# Antibody Fv variants against an Archaeoglobus MazG-like protein

The target was the NTP pyrophosphohydrolase MazG-like domain-containing protein from Archaeoglobus.

Target sequence: MDYSQLAEKFIKEMYAKYMKRVNKPGNTPQPWYDFPREQLLSRLFEEIEELRGAVDKGDDENLKDELLDVANFCMYLWGKLTYLG

Starting Fv, numbered sequentially along each chain: VH: EVQLQESGPSLVKPSQTLSLTCSVTGDLVDSDRWSWIRKFPGNKLEYMGYINYKGYPYYHPSLKSRISITRDTSKNQHYLQLSSVTTEDTATYYCANREGDYWGEGTLVTVSA VL: DIVLTQSPATLSVTPGDSVSLSCRASQSVMAFLHWYQQKSHESPRLLIKYANQRDSGIPSRFSGSGSGTDFTLSINSVETEDFGMYFCQQVKTSLRTFGGGTKLEIK

All complexes were modelled, and the binding outcomes drawn from them are predictions rather than measurements.

## The light-chain loops and heavy-chain position 58

The starting Fv was the first template and received light-chain V91I + T93R. Val91 had grazed target Ser42, while Thr93 had no lasting contact. Computed binding went up, and the variant became the template. Ile91 still grazed Ser42, and Arg93 just reached target Glu49. A positive charge near that acidic residue may have helped, although such light contacts explain little.

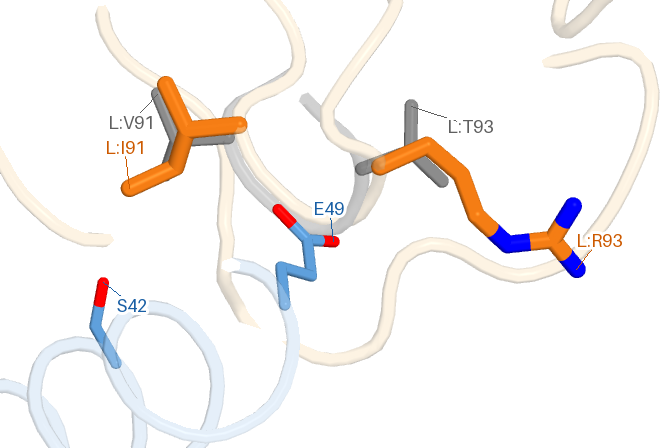
Light-chain V91I + T93R near target Ser42 and Glu49, with old side chains gray, new ones orange and target residues blue. Only one of the repeated predictions is pictured each time, with dashes for its possible hydrogen bonds; only those that persist from model to model count as bonds in the text.

Heavy-chain Y58F came next, with light-chain A31G + F32W. Tyr58 had rested on target Glu50, Ala31 had brushed Glu38, and Phe32 had covered Leu41, Ser42 and Phe45. The variant was predicted to bind more weakly and was dropped. Phe58 and Trp32 preserved the packing, and Trp32 added a hydrogen bond to target Glu38, but Gly31 lost contact and heavy-chain Lys54 lost its bonds to target Asn62 and Asp65. The larger indole may have shifted the Fv at the expense of distant contacts.

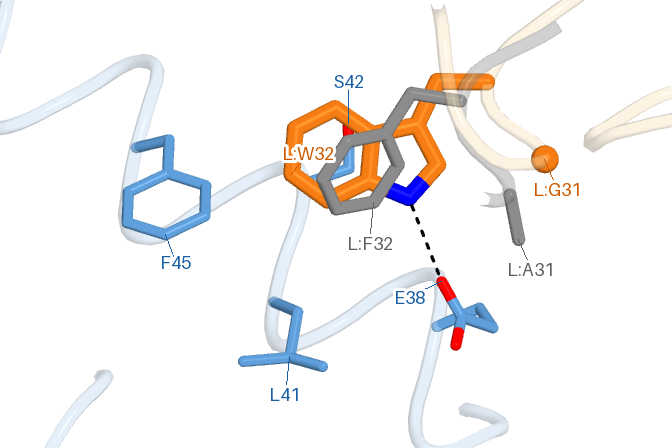
Light-chain F32W + A31G beside target Glu38, Leu41, Ser42 and Phe45.

Another variant combined heavy-chain D27N + Y58L with light-chain R93Y + S94A. Asp27 had skimmed target Pro25, Tyr58 had lain against Glu50, and Glu49 had met Arg93 lightly while hydrogen-bonding to the Ser94 backbone. Computed binding went down, so the template stayed. Ala94 kept the backbone bond and Tyr93 still grazed Glu49, but Leu58 left Glu50, and heavy-chain Arg33 lost its salt bridge to target Glu47. Losing the ring at 58 or the charge at 93 plausibly contributed.

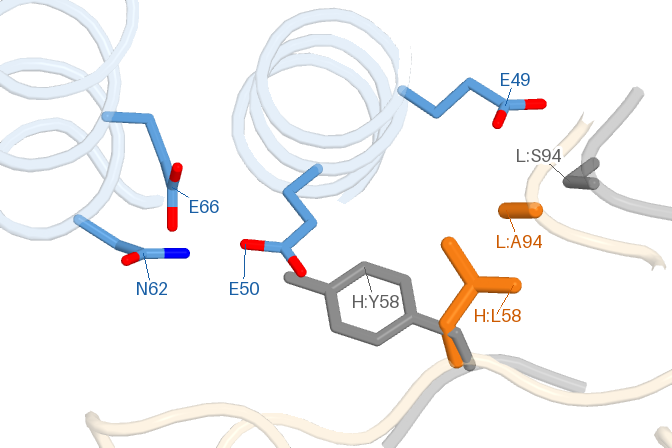
Light-chain S94A and heavy-chain Y58L with target Glu49, Glu50, Asn62 and Glu66.

## The acidic centre and the Glu38 edge

Heavy-chain R33E + Y56F + Y58F altered a charge and removed two hydroxyls. Arg33 had formed salt bridges with target Glu46, Glu47 and Glu50, Tyr56 had hydrogen-bonded to Asp59 and leaned on Asn62, and Tyr58 had contacted Glu50. Computed binding fell sharply, and the edits were discarded. No reliable pose emerged, but repulsion between the new glutamate and the target's acidic cluster is a likely cause.

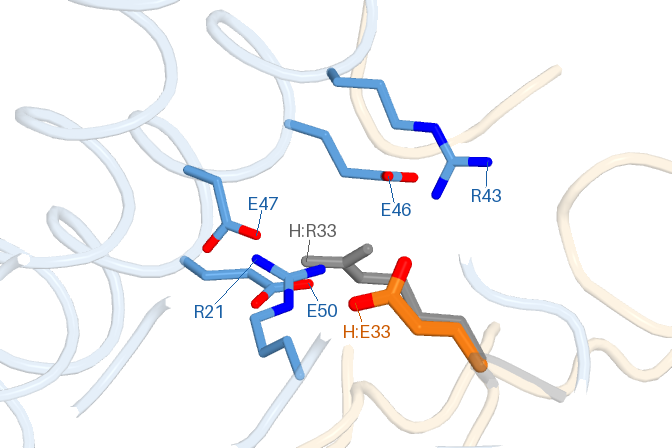
Heavy-chain R33E, laid onto the template's pose, among target Arg21, Arg43, Glu46, Glu47 and Glu50.

Heavy-chain Y58M was paired with light-chain Y50N. The first tyrosine had rested on target Glu50, and the second had spanned Glu38, Gln39 and Ser42. The pair was predicted to bind far more weakly and was not kept. Its placement was uncertain, perhaps because neither replacement offered a broad, flat ring to lay against the helix.

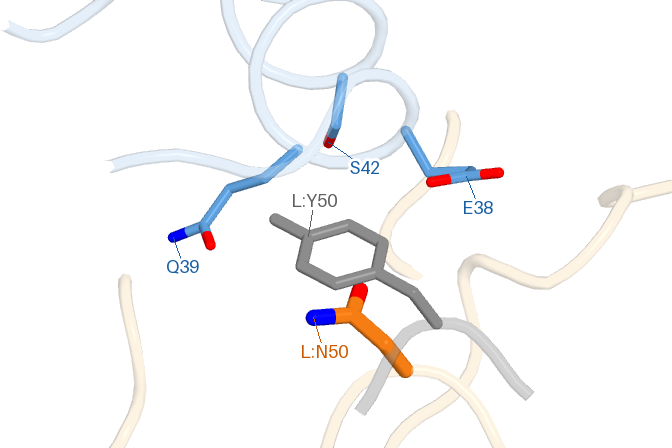
Light-chain Y50N with target Glu38, Gln39 and Ser42.

In heavy-chain R33Y + Y53F + Y56H, the replaced arginine had bridged the target's glutamates, Tyr53 had hydrogen-bonded to target Arg21 and Arg43, and Tyr56 to Asp59. Computed binding dropped steeply, leaving the template unchanged. The new contacts could not be assigned. Losing the positive charge at 33 may have been costly even without a charge reversal, though the other edits could share responsibility.

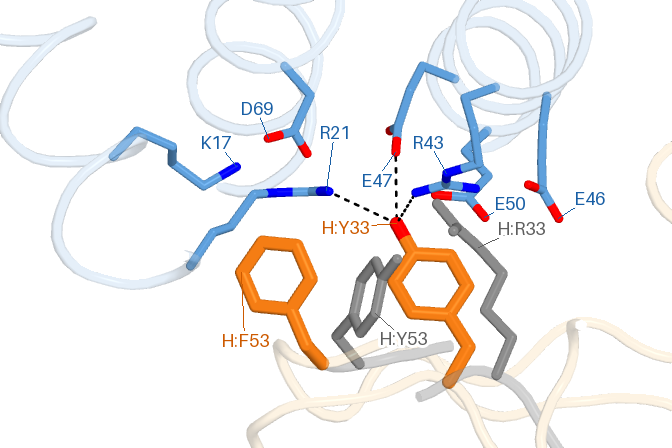
Heavy-chain R33Y + Y53F near target Arg21, Arg43, Glu46, Glu47 and Glu50.

Heavy-chain P57W + E99D was tried with light-chain K92Y. Pro57 had made no regular contact, Glu99 had paired with target Arg43 while lying near Glu46, and Lys92 had grazed Glu49. Much weaker binding was predicted, and the variant was set aside. Without a dependable pose, contacts cannot explain this. Exchanging proline for bulky tryptophan might have reshaped CDR-H2, or the shorter aspartate might have suited CDR-H3 poorly.

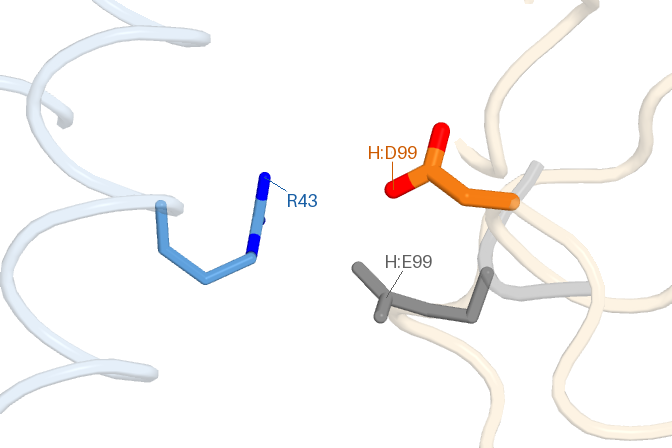
Heavy-chain E99D beside target Arg43.

The next variant carried heavy-chain Y58N + R98F + E99Q and light-chain F32S. Tyr58 had touched target Glu50, Arg98 and Glu99 had formed salt bridges with Glu46 and Arg43 respectively, and Phe32 had covered Leu41, Ser42 and Phe45. Computed binding went far down, and the template stood. The model settled on no clear arrangement. Small polar residues at 32 and 58 probably gave up useful packing, but their effect cannot be separated from the CDR-H3 edits.

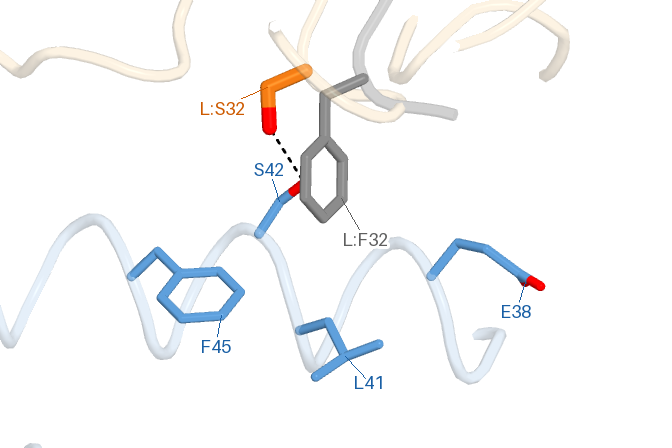
Light-chain F32S with target Glu38, Leu41, Ser42 and Phe45.

Heavy-chain D30Y accompanied light-chain A31F + Y50H + S94Y. The backbones of Asp30 and Ser94 had bonded to target Lys24 and Glu49 respectively, Ala31 had brushed Glu38, and Tyr50 had lain across Glu38, Gln39 and Ser42. This variant was predicted to bind much more weakly and was dropped. It had no trustworthy pose. New rings in place of small residues may have crowded the interface, while histidine offered less surface than tyrosine.

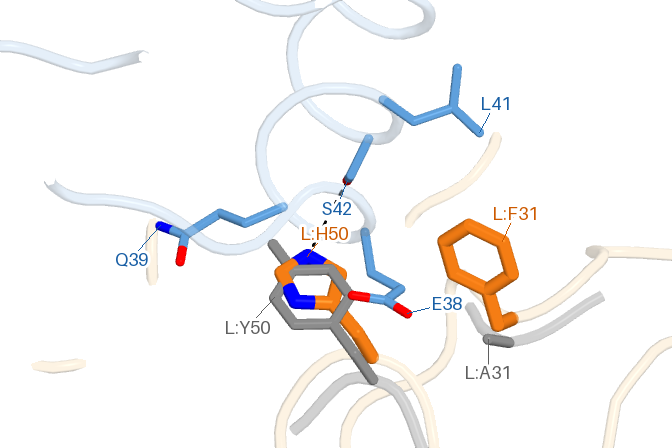
Light-chain Y50H + A31F near target Glu38, Gln39, Leu41 and Ser42.

Heavy-chain Y53D + Y58S was then joined with light-chain Y50M + S94D. Tyr53 had bonded to target Arg21 and Arg43, Tyr58 had met Glu50, Tyr50 had covered the Glu38 edge, and the Ser94 backbone had bonded to Glu49. Computed binding went down, and the edits were not retained. The pose was again unresolved. Removing aromatic surface while adding carboxylates against a largely acidic site could account for the loss.

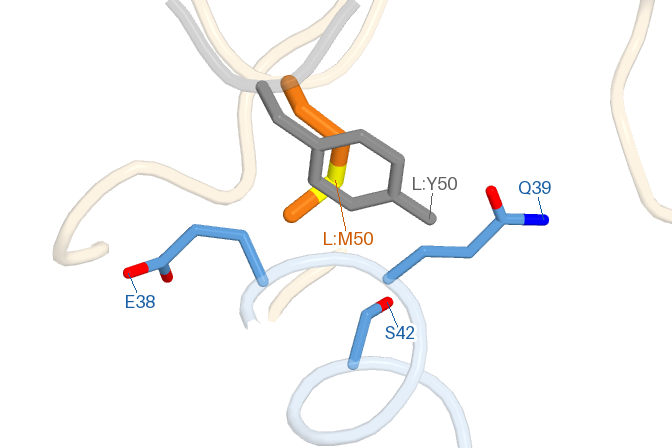
Light-chain Y50M beside target Glu38, Gln39 and Ser42.

## The helix face around Phe45 and Glu49

Heavy-chain R98Q was combined with light-chain F32L + K92I. Arg98 had formed a salt bridge with target Glu46, Phe32 had covered Leu41, Ser42 and Phe45, and Lys92 had only skimmed Glu49. The variant was predicted to bind more tightly and became the template.

Light-chain Leu32, Ile92 and Met30 all pressed against target Phe45, and light-chain Arg93 gained a salt bridge to Glu49. Heavy-chain Gln98 lightly touched target Arg43 and Glu46. The hydrophobic cluster around Phe45 plausibly drove the gain, and the Arg98 salt bridge was dispensable in this combination.

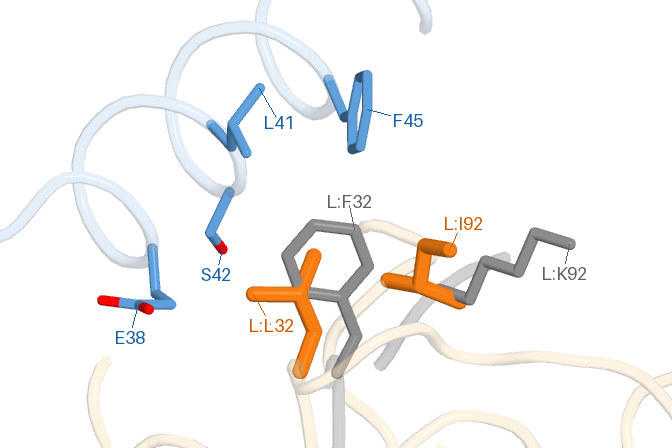
Light-chain F32L + K92I with target Glu38, Leu41, Ser42 and Phe45.

That template received heavy-chain Y53T + Y58F and light-chain A31G + S94A. Tyr53 had by then bonded to target Lys17 and Asp69 and leaned on Arg21. Tyr58 had contacted Glu50, Ala31 had grazed Glu38, and Ser94 had touched Glu46 and bonded to Glu49 through both backbone and side chain. Computed binding went up, and all four edits were carried forward.

Thr53 and Gly31 made no lasting contact, Phe58 stayed on Glu50, and Ala94 kept the packing and backbone bond. Heavy-chain Lys54 gained a salt bridge to target Asp69 and Gln98 a hydrogen bond to Glu46, while heavy-chain Arg33 lost its bridges to Glu47 and Glu50. The smaller residue at 53 may have let Lys54 reach Asp69.

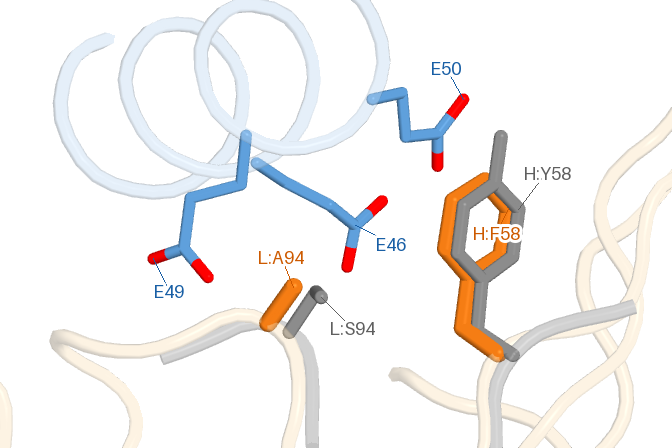
Light-chain S94A and heavy-chain Y58F near target Glu46, Glu49 and Glu50.

## The heavy chain over Glu46 and Glu50

Heavy-chain R33N + F58H followed. Arg33 had lain against target Arg43 and paired with Glu46, while Phe58 had rested on Glu50. Computed binding fell a long way, so the template was kept. No firm pose was found. Asparagine lacks arginine's reach and charge, which likely mattered, and the more polar ring at 58 may have added to the loss.

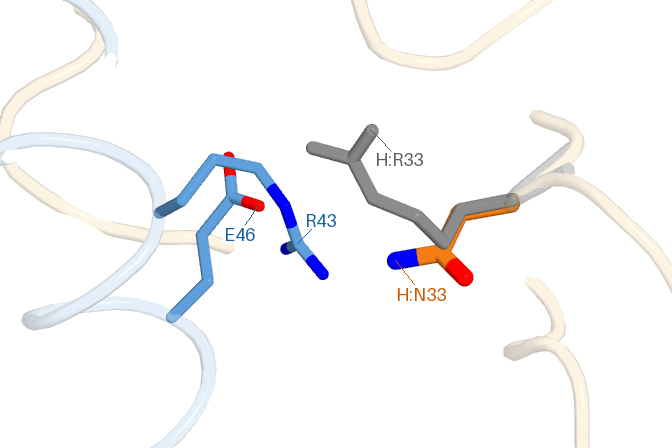
Heavy-chain R33N beside target Arg43 and Glu46.

Heavy-chain Y50W + E99V replaced a tyrosine that had contacted target Glu46 and hydrogen-bonded to Glu50, and a glutamate that now only brushed Gln39 and Arg43. The variant was predicted to bind far more weakly and was discarded. Its contacts remained uncertain. Tryptophan may have been too large and lacked the bonding hydroxyl, or valine may have disturbed CDR-H3.

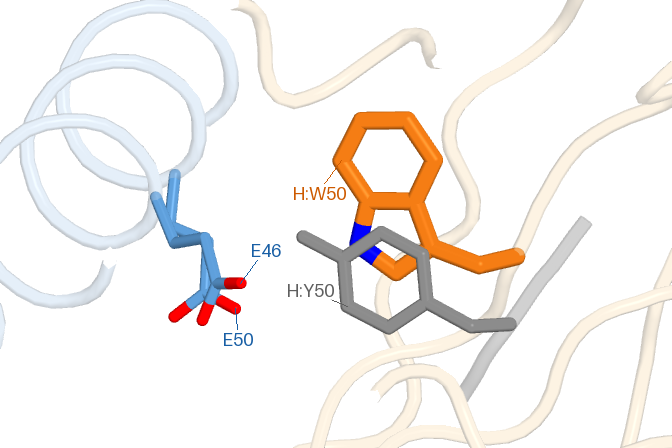
Heavy-chain Y50W with target Glu46 and Glu50.

Heavy-chain S31W + N52Y + F58K was tested with light-chain A94K. Ser31 had no persistent contact, Asn52 had hydrogen-bonded to target Glu50 beside Phe58, and Ala94 had sat against Glu46 and Glu49. Computed binding went down sharply, and the template remained. The Fv could not be placed reliably. Although lysine complements acidic surfaces, longer side chains at 52 and 94 probably did not fit.

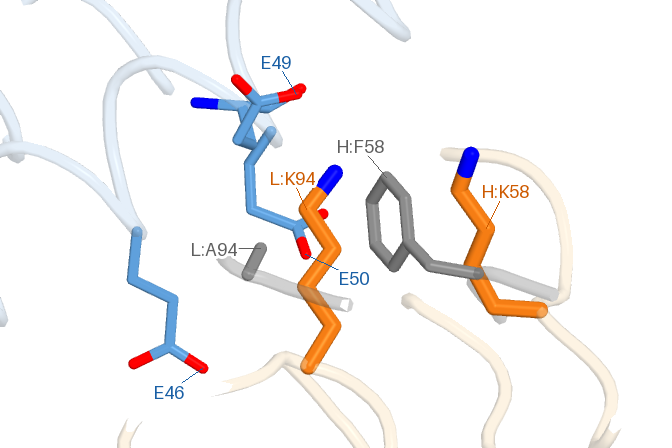
Light-chain A94K and heavy-chain F58K near target Glu46, Glu49 and Glu50.

## The whole interface

The best design carried heavy-chain Y53T + Y58F + R98Q and light-chain A31G + F32L + V91I + K92I + T93R + S94A. It was predicted to bind far more tightly than the starting Fv.

Final Fv: VH: EVQLQESGPSLVKPSQTLSLTCSVTGDLVDSDRWSWIRKFPGNKLEYMGYINTKGYPFYHPSLKSRISITRDTSKNQHYLQLSSVTTEDTATYYCANQEGDYWGEGTLVTVSA VL: DIVLTQSPATLSVTPGDSVSLSCRASQSVMGLLHWYQQKSHESPRLLIKYANQRDSGIPSRFSGSGSGTDFTLSINSVETEDFGMYFCQQIIRALRTFGGGTKLEIK

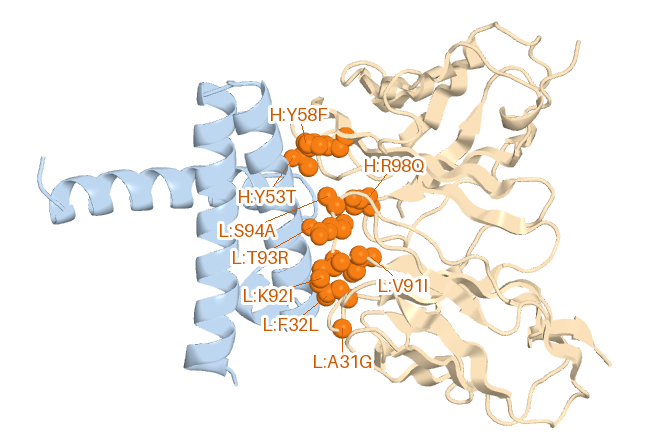
The final complex, with the target pale blue, the binder pale orange and side chains that differ from the start as orange spheres.

The predictions favored well-placed positive charges and hydrogen-bond donors facing the target's acidic helices. Heavy-chain Arg33 and Gln98 and light-chain Arg96 engaged target Glu46, and light-chain Arg93 lay against Glu49. Heavy-chain Tyr50 and Asn52 bonded to target Glu50, Tyr56 bonded to Asp59, and Lys54 bridged Asp65, Glu66 and Asp69.

They also favored hydrophobic light-chain residues at 30, 32 and 92 around target Phe45, light-chain Tyr50 along the Glu38 edge, phenylalanine or tyrosine at heavy-chain 58, and a small residue at light-chain 94 whose backbone could reach target Glu49.

The predictions argued against replacing heavy-chain Arg33, Glu99 or either chain's Tyr50, adding acidic side chains, and putting bulk into close-fitting positions. Because every variant combined edits, these preferences for individual positions remain inferences.